# Designing an antibody against an acidic, greasy patch on a bacterial nucleotidyltransferase domain

The target is a bacterial nucleotidyltransferase domain-containing protein, possibly shown here as a single domain. The chosen site poses a mixed chemical problem. One helix offers a run of acids, Glu65, Glu66 and Glu67. Nearby lie greasy residues such as Phe54, Val57 and Leu87, along with several histidines and the acidic Asp75. A binder must satisfy charge and cover oily surface at once.

Nothing here was tested at the bench: the structures and the outcomes alike are computed by a prediction model.

Target sequence: MNFGLTESDLRYIVNTIKSYGEIDKAVIFGSRAKGTFRRGSDIDIAIYGDKVTFDTVTSLHAKLEEEGPLPYFVDIIDFTHLDHEALKDHIHRVGKVIYEQHA

Starting antibody, heavy and light variable domains: VH: EVKLEESGGGLVQAGGSMKLSCVASGFTFSNYAMNWVRQSPEKGLEWVAEIRTKKRNYATHYAESVKGRFSISRDDSRSTVYLQMNNLRAEDTGIYYCTRSVHAYFYIMVYWGQGTSVTVSS VL: DIVLTQSPASLAVSPGQRATISCRPSESLEYREDLGLNWFQQKPGQPPKLLIYAATKRYSGVPARFTGSGSGTDFSLNIHPMEEDDIAMYFCQQSVRVPYTFGGGTKLEIK

Backbone model:
């Protein structure tokens, strides 16, 4: 499943996330995970890791949205430090793992 | 380390012009929106202008108090943001900070330079 | 424009006690699940430094004695216990929409 993304776009996302040692896992959620997306839909990504920080989120967001080839807006959520139970439940129900750190 | 260094301030007569520069290092400059924020004893902190990234068509925004008089620009190859200030007024006197912001977390201005002083004499 | 009314303008607090600074936006700052209200500290001769973002989240390296709270149109910065190193100006700031705006500032002193 490619979430409505080209293989090269998905590979770019995964490789960019992989460059962060503090990210243990990443999950696509929202319309692209549910299959309800439209052609220009945002890419919603939850990232996991005890050492994920403000700089992790903001630099990853910049690399995905401002640098590189993606023609989409990207939303990055720090799941590990998220204080919003309904959103956590949503991500658990519909989210699809796209990256998990190999130790 | 993220570093922002402003220059170009000084004394200028009312009605005059001045161009500020801010050289950035320690990050991929072209990926971030840049701002100018000024500070005076009378008005406190006041956001002046924003310029966004190439991917956002270098979109610019201005405070109403400077619209039509100030122009923000950037040169990504030199990692530099500029503020051209024309038709200066006494109210424009203050310390001018260059700031970096990110689209994540509502364009928050995390990194600030040390500022450059602008004094507009009447 | 979103006006941020900050109070008090000046506050003196004994070491070890609680300092509370209020910020009241002219309209709600909610956007989705996030609050676009930030707090900055400024010491003399220095630029502002980020303390709290998204109303409640401490920026990296900010001590736990700084806490942000509130929602909608009523926000607070709490400093407890107050320390001498906390003597500074404090500003709230909204980054939800252009023009980005700042509160008028609160001067925090040791009593």

Numbering runs sequentially along each chain. Binder residues are labelled heavy or light; the rest belong to the target. In the starting model, heavy Lys55 and Arg56 face the glutamates, while heavy Val110 and light Tyr53 and Tyr59 lie against Phe54. Each design below is compared with the current lead, which at first is this antibody.

## 1. Heavy Y111F and light Y59D

Q: What happens when heavy Y111F, in CDR-H3, is paired with light Y59D, in CDR-L2?

A: The pair is expected to hurt, so the start remains the current lead. Heavy Tyr111 only grazes target Asp55, but light Tyr59 lies against Phe54. The new design has no reliable placement on the target, so its contacts can't be read. A likely factor is that aspartate, small and charged, is a poor partner for a greasy phenylalanine.

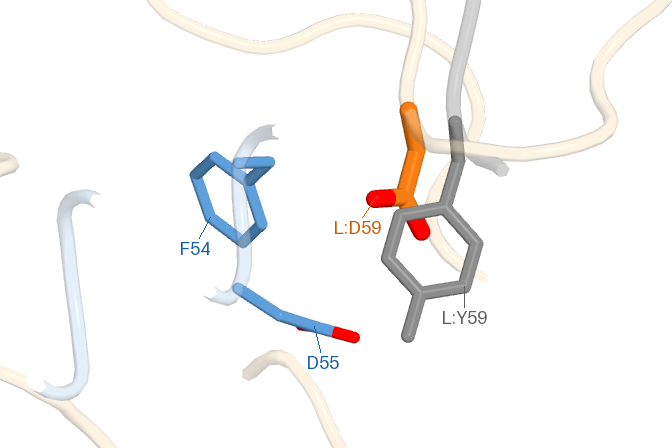
Close-up of light Y59D near target Phe54 and Asp55, with the old side chain gray, the new one orange and the target's residues blue. Throughout, dashed lines are the polar contacts of just the one model drawn; the description keeps to bonds found in a majority of the models.

## 2. Heavy Y32M and light Y53M

Q: Can methionine replace two tyrosines, through heavy Y32M in CDR-H1 and light Y53M in the framework?

A: This double swap is expected to hurt badly, and neither change is kept. In the current lead, heavy Tyr32 rests on target Ala62 and light Tyr53 on Phe54. With both changed, the model loses its grip on where the antibody sits. Methionine is greasy too, so lost aromatic surface may matter, though the pair can't be separated.

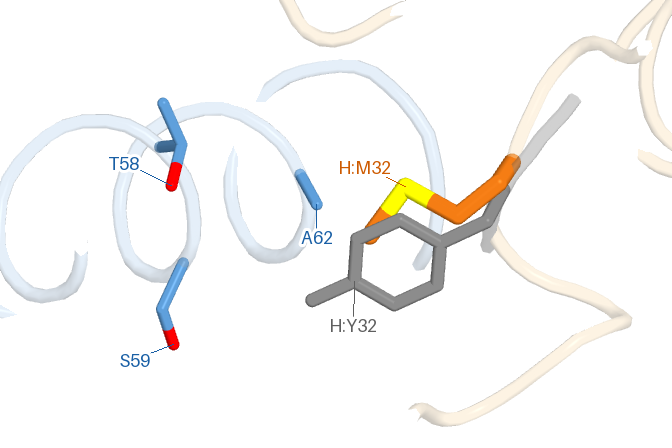
Close-up of heavy Y32M near target Thr58, Ser59 and Ala62.

## 3. Heavy K55G, heavy V110Y and light Y53R

Q: How does the current lead respond to heavy K55G in CDR-H2, heavy V110Y in CDR-H3 and light Y53R in the framework?

A: Together they are expected to hurt badly, and the start stays in front. The side chain of heavy Lys55 hydrogen-bonds to the backbone of target Glu65, Gly68 and Leu70 and lies along Glu65 and Glu66. Glycine has no side chain to do any of this. Heavy Val110 and light Tyr53 both cover Phe54, so that contact is disturbed too. No dependable new pose shows which loss counts most.

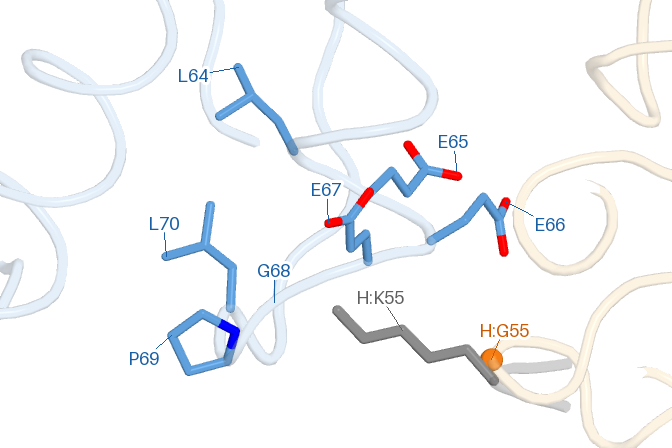
Close-up of heavy K55G, laid onto the earlier design's pose, near target Leu64 to Leu70.

## 4. Heavy K55Y, heavy R56H and light E33T

Q: What if the CDR-H2 charges are replaced by heavy K55Y and heavy R56H, with light E33T added in CDR-L1?

A: The trio is expected to hurt badly, and all three swaps are dropped. Heavy Arg56 forms salt bridges with target Glu65 and Glu66, beside the hydrogen bonds of heavy Lys55. Light Glu33 merely brushes His84. The model again finds no trustworthy placement. Removing two firm positive charges opposite a run of glutamates is a plausible cause.

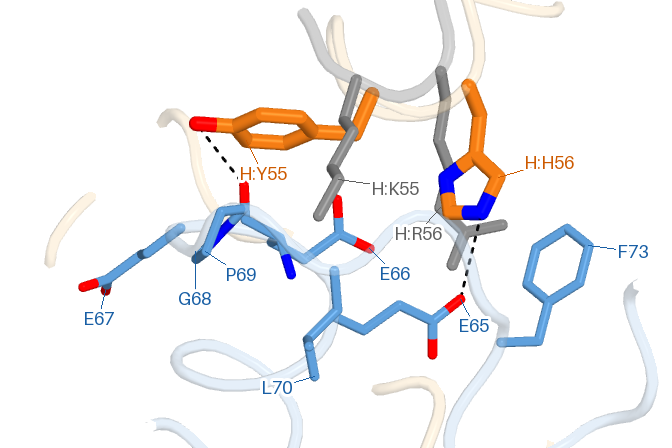
Close-up of heavy K55Y and heavy R56H near target Glu65, Glu66, Glu67, Gly68, Pro69, Leu70 and Phe73.

## 5. Heavy N31Y and light R32W

Q: What do two new aromatics bring, heavy N31Y in CDR-H1 and light R32W in CDR-L1?

A: This design is expected to help greatly and becomes the current lead, with both swaps carried forward. Heavy Asn31 hydrogen-bonds to target Glu67; Tyr31 gives that up but still lies against Glu66 and Glu67. Light Arg32 has no steady partner, whereas Trp32 covers His84, Ala86, Leu87 and His90. The whole pose shifts, and heavy Tyr105 now meets Asp75. Tryptophan's broad greasy surface probably suits this pocket, but the two swaps are not tested apart.

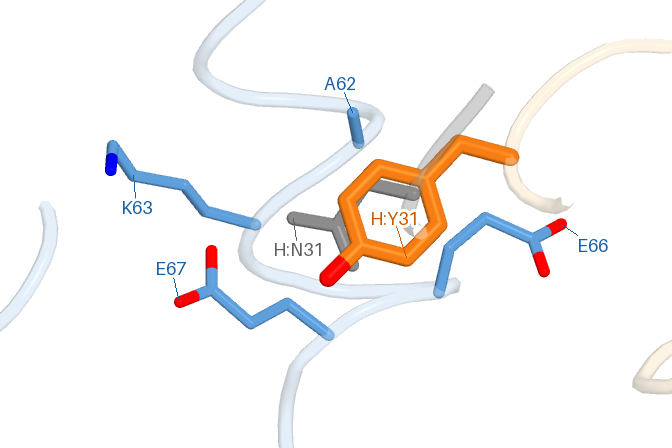
Close-up of heavy N31Y near target Ala62, Lys63, Glu66 and Glu67.

## 6. Heavy V110I, light W32I and light Y53F

Q: Do close relatives serve as well, with heavy V110I, light W32I and light Y53F made together?

A: They are expected to hurt, so the current lead keeps its valine, tryptophan and tyrosine. Heavy Ile110 and light Phe53 still rest on target Phe54, as their predecessors do. Light Ile32 reaches only Leu87, losing His84, Ala86 and His90. The smaller side chain at light 32 is the clearest visible loss.

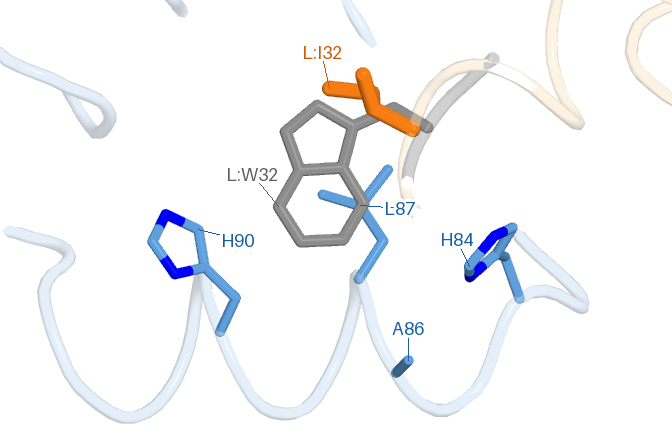
Close-up of light W32I near target His84, Ala86, Leu87 and His90.

## 7. Light D34Y and light L35F

Q: Can CDR-L1 carry more aromatic bulk, through light D34Y and light L35F?

A: The pair is expected to hurt badly, and it is not adopted. Light Asp34 hydrogen-bonds to target His84; Tyr34 instead covers Ile77 and Leu87, while Phe35 finds no steady partner. The antibody moves: heavy Arg52 gains salt bridges with Glu65 and Glu66, but heavy Tyr105 leaves Asp75. Extra bulk may force this shift, at the cost of a polar contact.

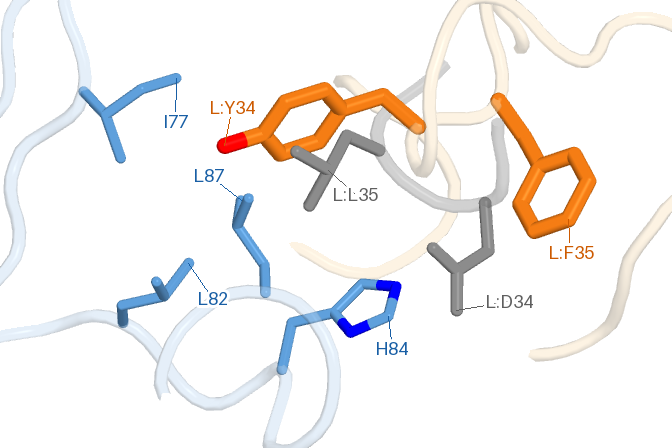
Close-up of light D34Y and light L35F near target Ile77, Leu82, His84 and Leu87.

## 8. Light Y31P, light Y59M and light V98T

Q: What is the effect of light Y31P in CDR-L1, light Y59M in CDR-L2 and light V98T in CDR-L3?

A: Little change is expected, and the current lead stays as it is. The backbone of light Tyr31 hydrogen-bonds to target His84, a contact Pro31 lacks here. Light Met59 still covers Phe54, and position 98 touches nothing steadily before or after. Light Trp32 picks up Phe29, which may offset the loss.

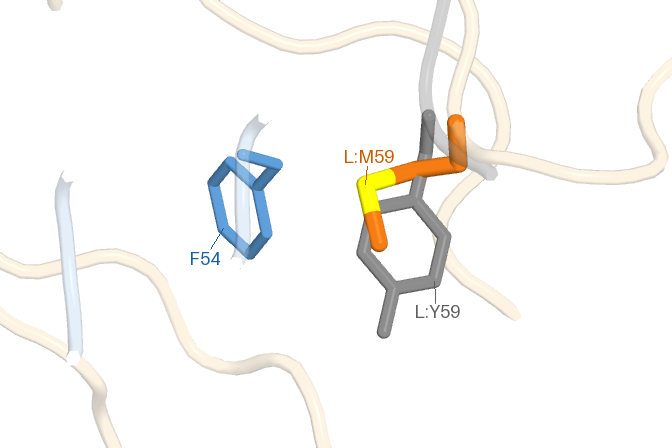
Close-up of light Y59M near target Phe54.

## 9. Light W32F and light Y53N

Q: Is a smaller aromatic enough at light 32, with light W32F joined by light Y53N?

A: This design is expected to hurt, and neither swap carries forward. Light Phe32 keeps target Leu87 and His90 but loses His84 and Ala86. Light Asn53 just grazes Phe54, where tyrosine lies firmly against it. Heavy His103 gains Asp75, yet several hydrogen bonds elsewhere vanish. Both swaps shrink the surface offered to greasy neighbors, a likely reason for the decline.

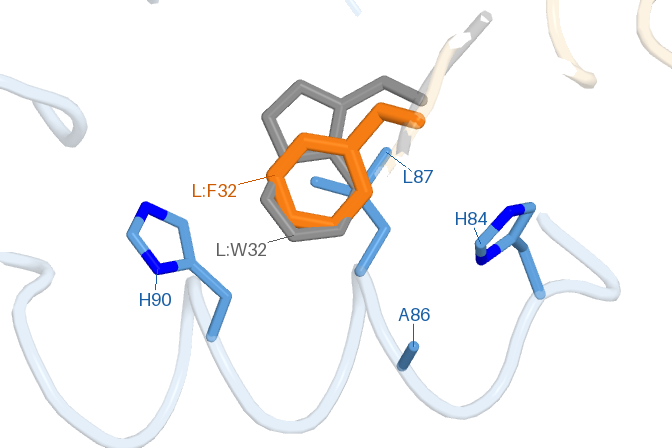
Close-up of light W32F near target His84, Ala86, Leu87 and His90.

## 10. Heavy I108T, light W32Q and light K57Y

Q: How do heavy I108T in CDR-H3, light W32Q in CDR-L1 and light K57Y in CDR-L2 fare together?

A: They are expected to hurt, leaving the current lead in place. Heavy Thr108 still meets target Phe54. Light Gln32, polar and narrower, has only glancing contact with Leu87 and His90. Light Lys57 hydrogen-bonds to the backbone of His81; Tyr57 bonds to that of Asp78 instead and covers Leu82 as well. The weakened contact at light 32 is the plainest candidate, though heavy His103 also loses His61.

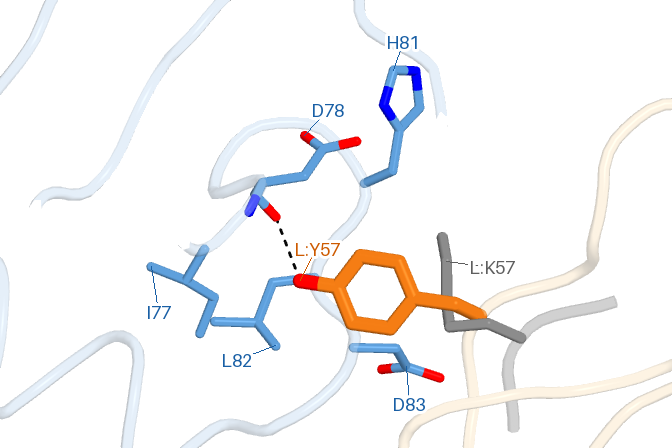
Close-up of light K57Y near target Ile77, Asp78, His81, Leu82 and Asp83.

## 11. Heavy S30T and heavy Y31F

Q: Does the hydroxyl of heavy Tyr31 matter, judging by heavy Y31F alongside heavy S30T?

A: Almost no difference is expected, so the current lead keeps Ser30 and Tyr31. Heavy Phe31 lies against target Glu66 and Glu67 just as tyrosine does, and position 30 only skims Glu66 either way. The aromatic ring seems to do most of the work here, with the hydroxyl adding little.

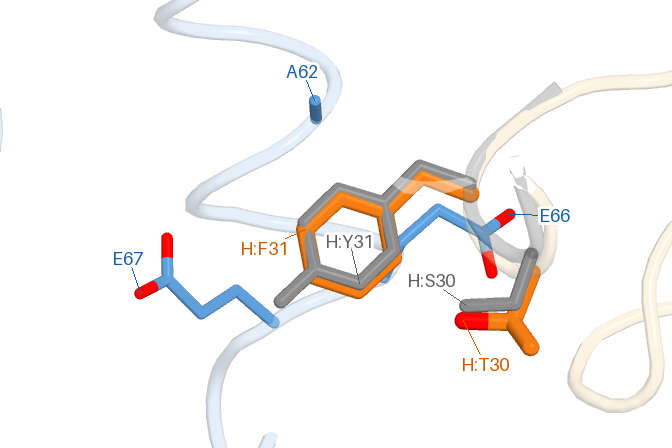
Close-up of heavy Y31F and heavy S30T near target Ala62, Glu66 and Glu67.

## 12. Heavy T53K and light K57R

Q: Is more positive charge useful, with heavy T53K in CDR-H2 and light K57R in CDR-L2?

A: The pair is expected to hurt badly, and it is rejected. On paper the contacts improve: heavy Lys53 forms salt bridges with target Glu65 and Glu66, and light Arg57 adds one with Asp78 while keeping His81. These contacts don't explain the poor result. Visible salt bridges, then, don't guarantee a better prediction.

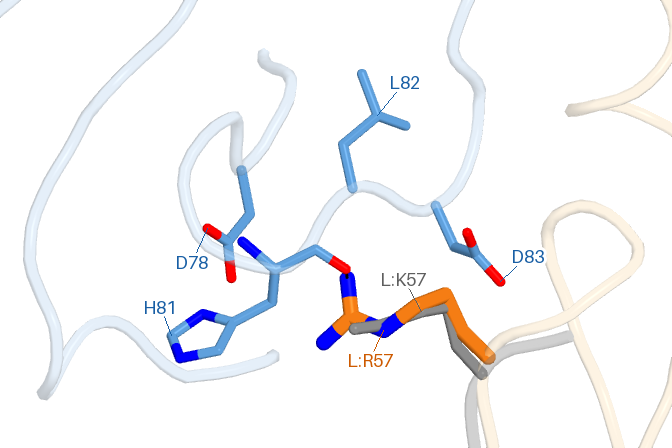
Close-up of light K57R near target Asp78, His81, Leu82 and Asp83.

## 13. Heavy H103R, light Y31P and light K57S

Q: What follows from heavy H103R in CDR-H3, light Y31P in CDR-L1 and light K57S in CDR-L2?

A: This trio is expected to help, and all three swaps enter the current lead. Heavy His103 hydrogen-bonds to target His61; Arg103 still covers His61 and gains a salt bridge with Asp75. On the light chain, Pro31 loses the His84 contact and Ser57 scarcely meets His81. Opposite charges at heavy 103 and Asp75 may outweigh those losses, but the trio is not split.

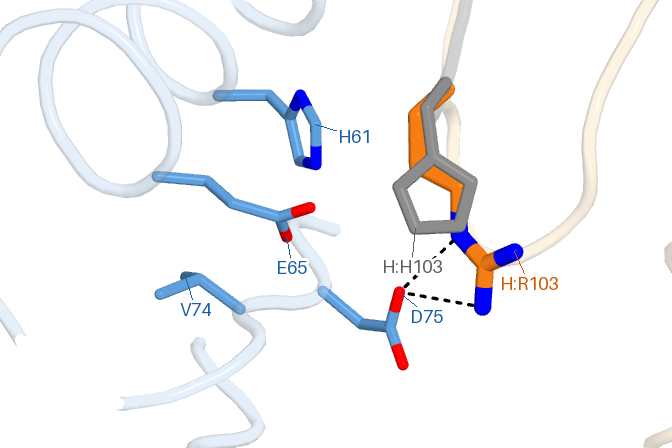
Close-up of heavy H103R near target His61, Glu65, Val74 and Asp75.

## 14. Heavy T53N, heavy Y105L and light D34E

Q: Are near neighbors tolerated, with heavy T53N, heavy Y105L and light D34E?

A: They are expected to hurt, and the current lead is unchanged. Heavy Asn53 and light Glu34 keep their hydrogen bonds, to target Glu66 and His84, but lose the closer packing beside them. Heavy Tyr105 spans Asp75 and Ile77; Leu105 keeps only Asp75. Small losses in three places may simply add up.

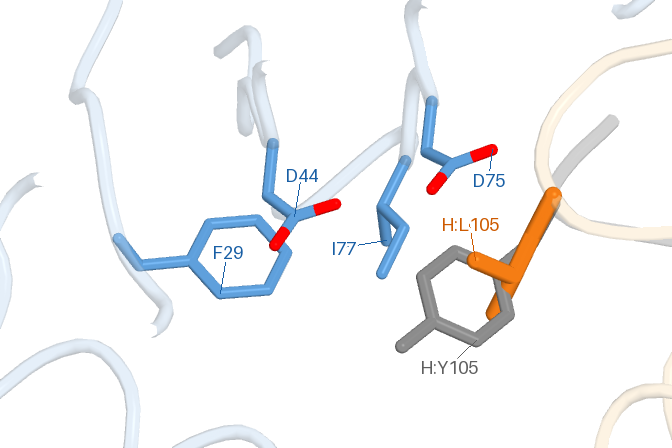
Close-up of heavy Y105L near target Phe29, Asp44, Asp75 and Ile77.

## 15. Heavy Y32M, heavy R56N and heavy Y105G

Q: What if three heavy-chain side chains are cut back, through Y32M, R56N and Y105G?

A: The combination is expected to hurt, so none of it is kept. Heavy Asn56 still meets target Phe73 but loses the salt bridge with Glu65. Heavy Gly105 merely skims Asp75 and Ile76, and heavy Met32 drops an already faint touch on Ala62. Lost charge and lost aromatic surface are both reasonable suspects.

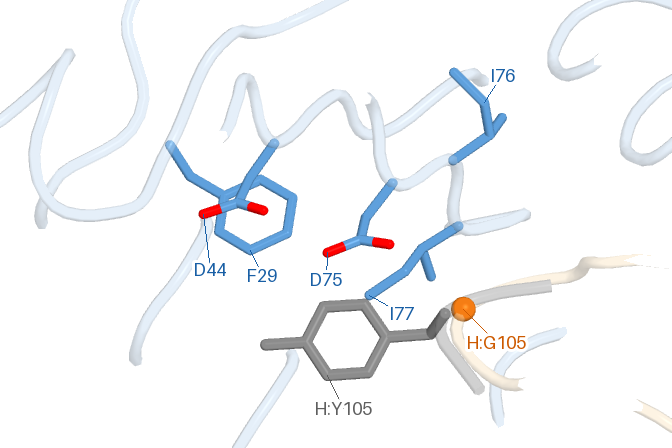
Close-up of heavy Y105G near target Phe29, Asp44, Asp75, Ile76 and Ile77.

## 16. Light E30S, light L37F and light Y59M

Q: What do light E30S and L37F in CDR-L1 do alongside light Y59M in CDR-L2?

A: This design is expected to help, and its three swaps join the current lead. Positions 30 and 37 have no steady target contact before or after, and light Met59 covers target Phe54 as tyrosine does. The gains appear nearby: light Pro31 now meets His84 and Leu87, and light Trp32 reaches Ile91. The contacts don't show which swap is responsible.

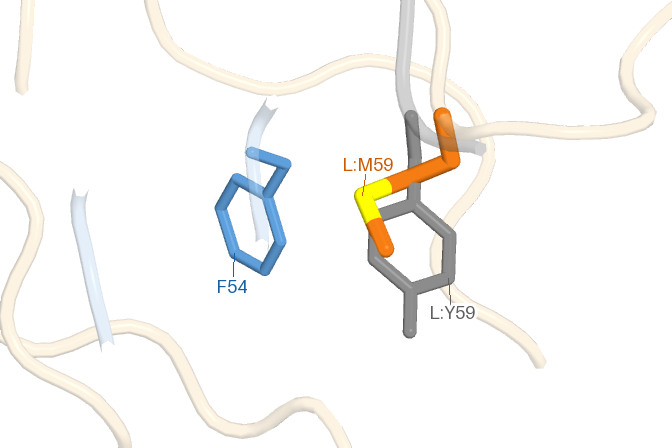
Close-up of light Y59M near target Phe54.

## 17. Heavy Y31T, light P31Y and light W32R

Q: How does the current lead take heavy Y31T together with light P31Y and light W32R?

A: The trio is expected to hurt badly and is discarded. Heavy Thr31 keeps target Glu66 but loses Glu67. Light Tyr31 covers Ala86 and Leu87 without the backbone hydrogen bond to His84. Light Arg32 bonds to His90, giving up the packing on Phe29, Leu87 and Ile91. Trading a large aromatic for a charged chain beside greasy residues is a probable contributor.

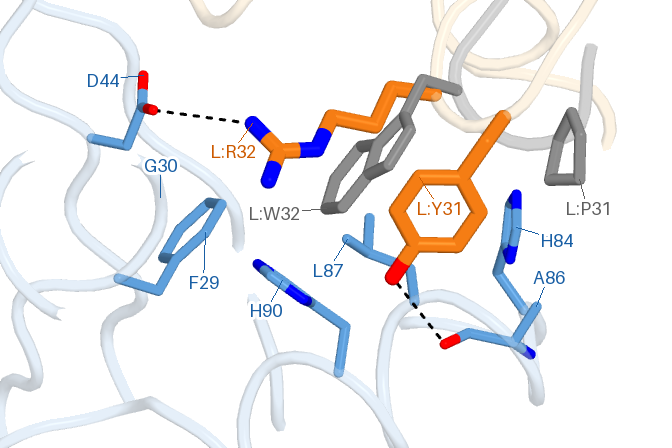
Close-up of light W32R and light P31Y near target Phe29, Gly30, Asp44, His84, Ala86, Leu87 and His90.

## The final design

The best design overall is the lead from design 16, expected to be far better than the start. It carries heavy N31Y and H103R, and light E30S, Y31P, R32W, L37F, K57S and Y59M.

Final antibody, heavy and light variable domains: VH: EVKLEESGGGLVQAGGSMKLSCVASGFTFSYYAMNWVRQSPEKGLEWVAEIRTKKRNYATHYAESVKGRFSISRDDSRSTVYLQMNNLRAEDTGIYYCTRSVRAYFYIMVYWGQGTSVTVSS VL: DIVLTQSPASLAVSPGQRATISCRPSESLSPWEDLGFNWFQQKPGQPPKLLIYAATSRMSGVPARFTGSGSGTDFSLNIHPMEEDDIAMYFCQQSVRVPYTFGGGTKLEIK

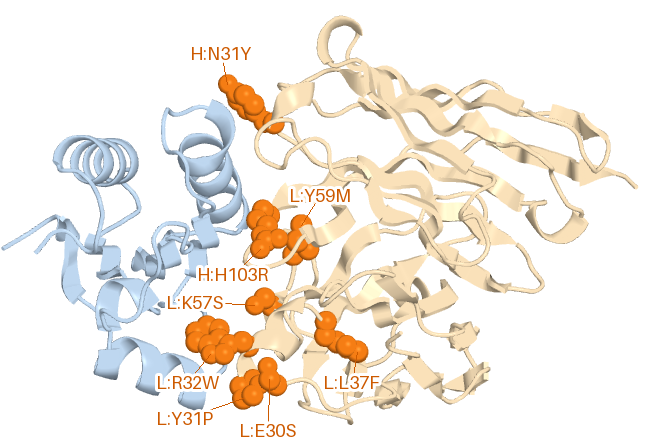
The whole final complex, with the target pale blue, the binder pale orange and the side chains that differ from the start shown as orange spheres.

## What this target wants from a binder

The predictions favor a large aromatic at light 32, set among Phe29, Leu87, His90 and Ile91 of the target. Tryptophan is the choice that lasts; isoleucine, phenylalanine, glutamine and arginine all appear in weaker designs, though always with other swaps. Heavy 31 also favors an aromatic beside Glu66 and Glu67, with tyrosine and phenylalanine nearly equal.

Facing the acidic helix, the predictions favor keeping heavy Thr53, Lys55 and Arg56. Adding charge is not a safe shortcut, since heavy T53K belongs to a design expected to do much worse despite its new salt bridges. Heavy Arg103 looks well matched to Asp75, and heavy Tyr105 covers Asp75 and Ile77 better than leucine or glycine.

Phe54 calls for greasy or aromatic cover: tyrosine at light 53, tyrosine or methionine at light 59, and isoleucine and valine at heavy 108 and 110. Charged or small polar replacements at light 53 and 59 are best avoided. Light 31 accepts proline and light 57 accepts serine in the final design, while light Asp34 is best left alone. Because most swaps were made in groups, these are leanings to test, not settled rules.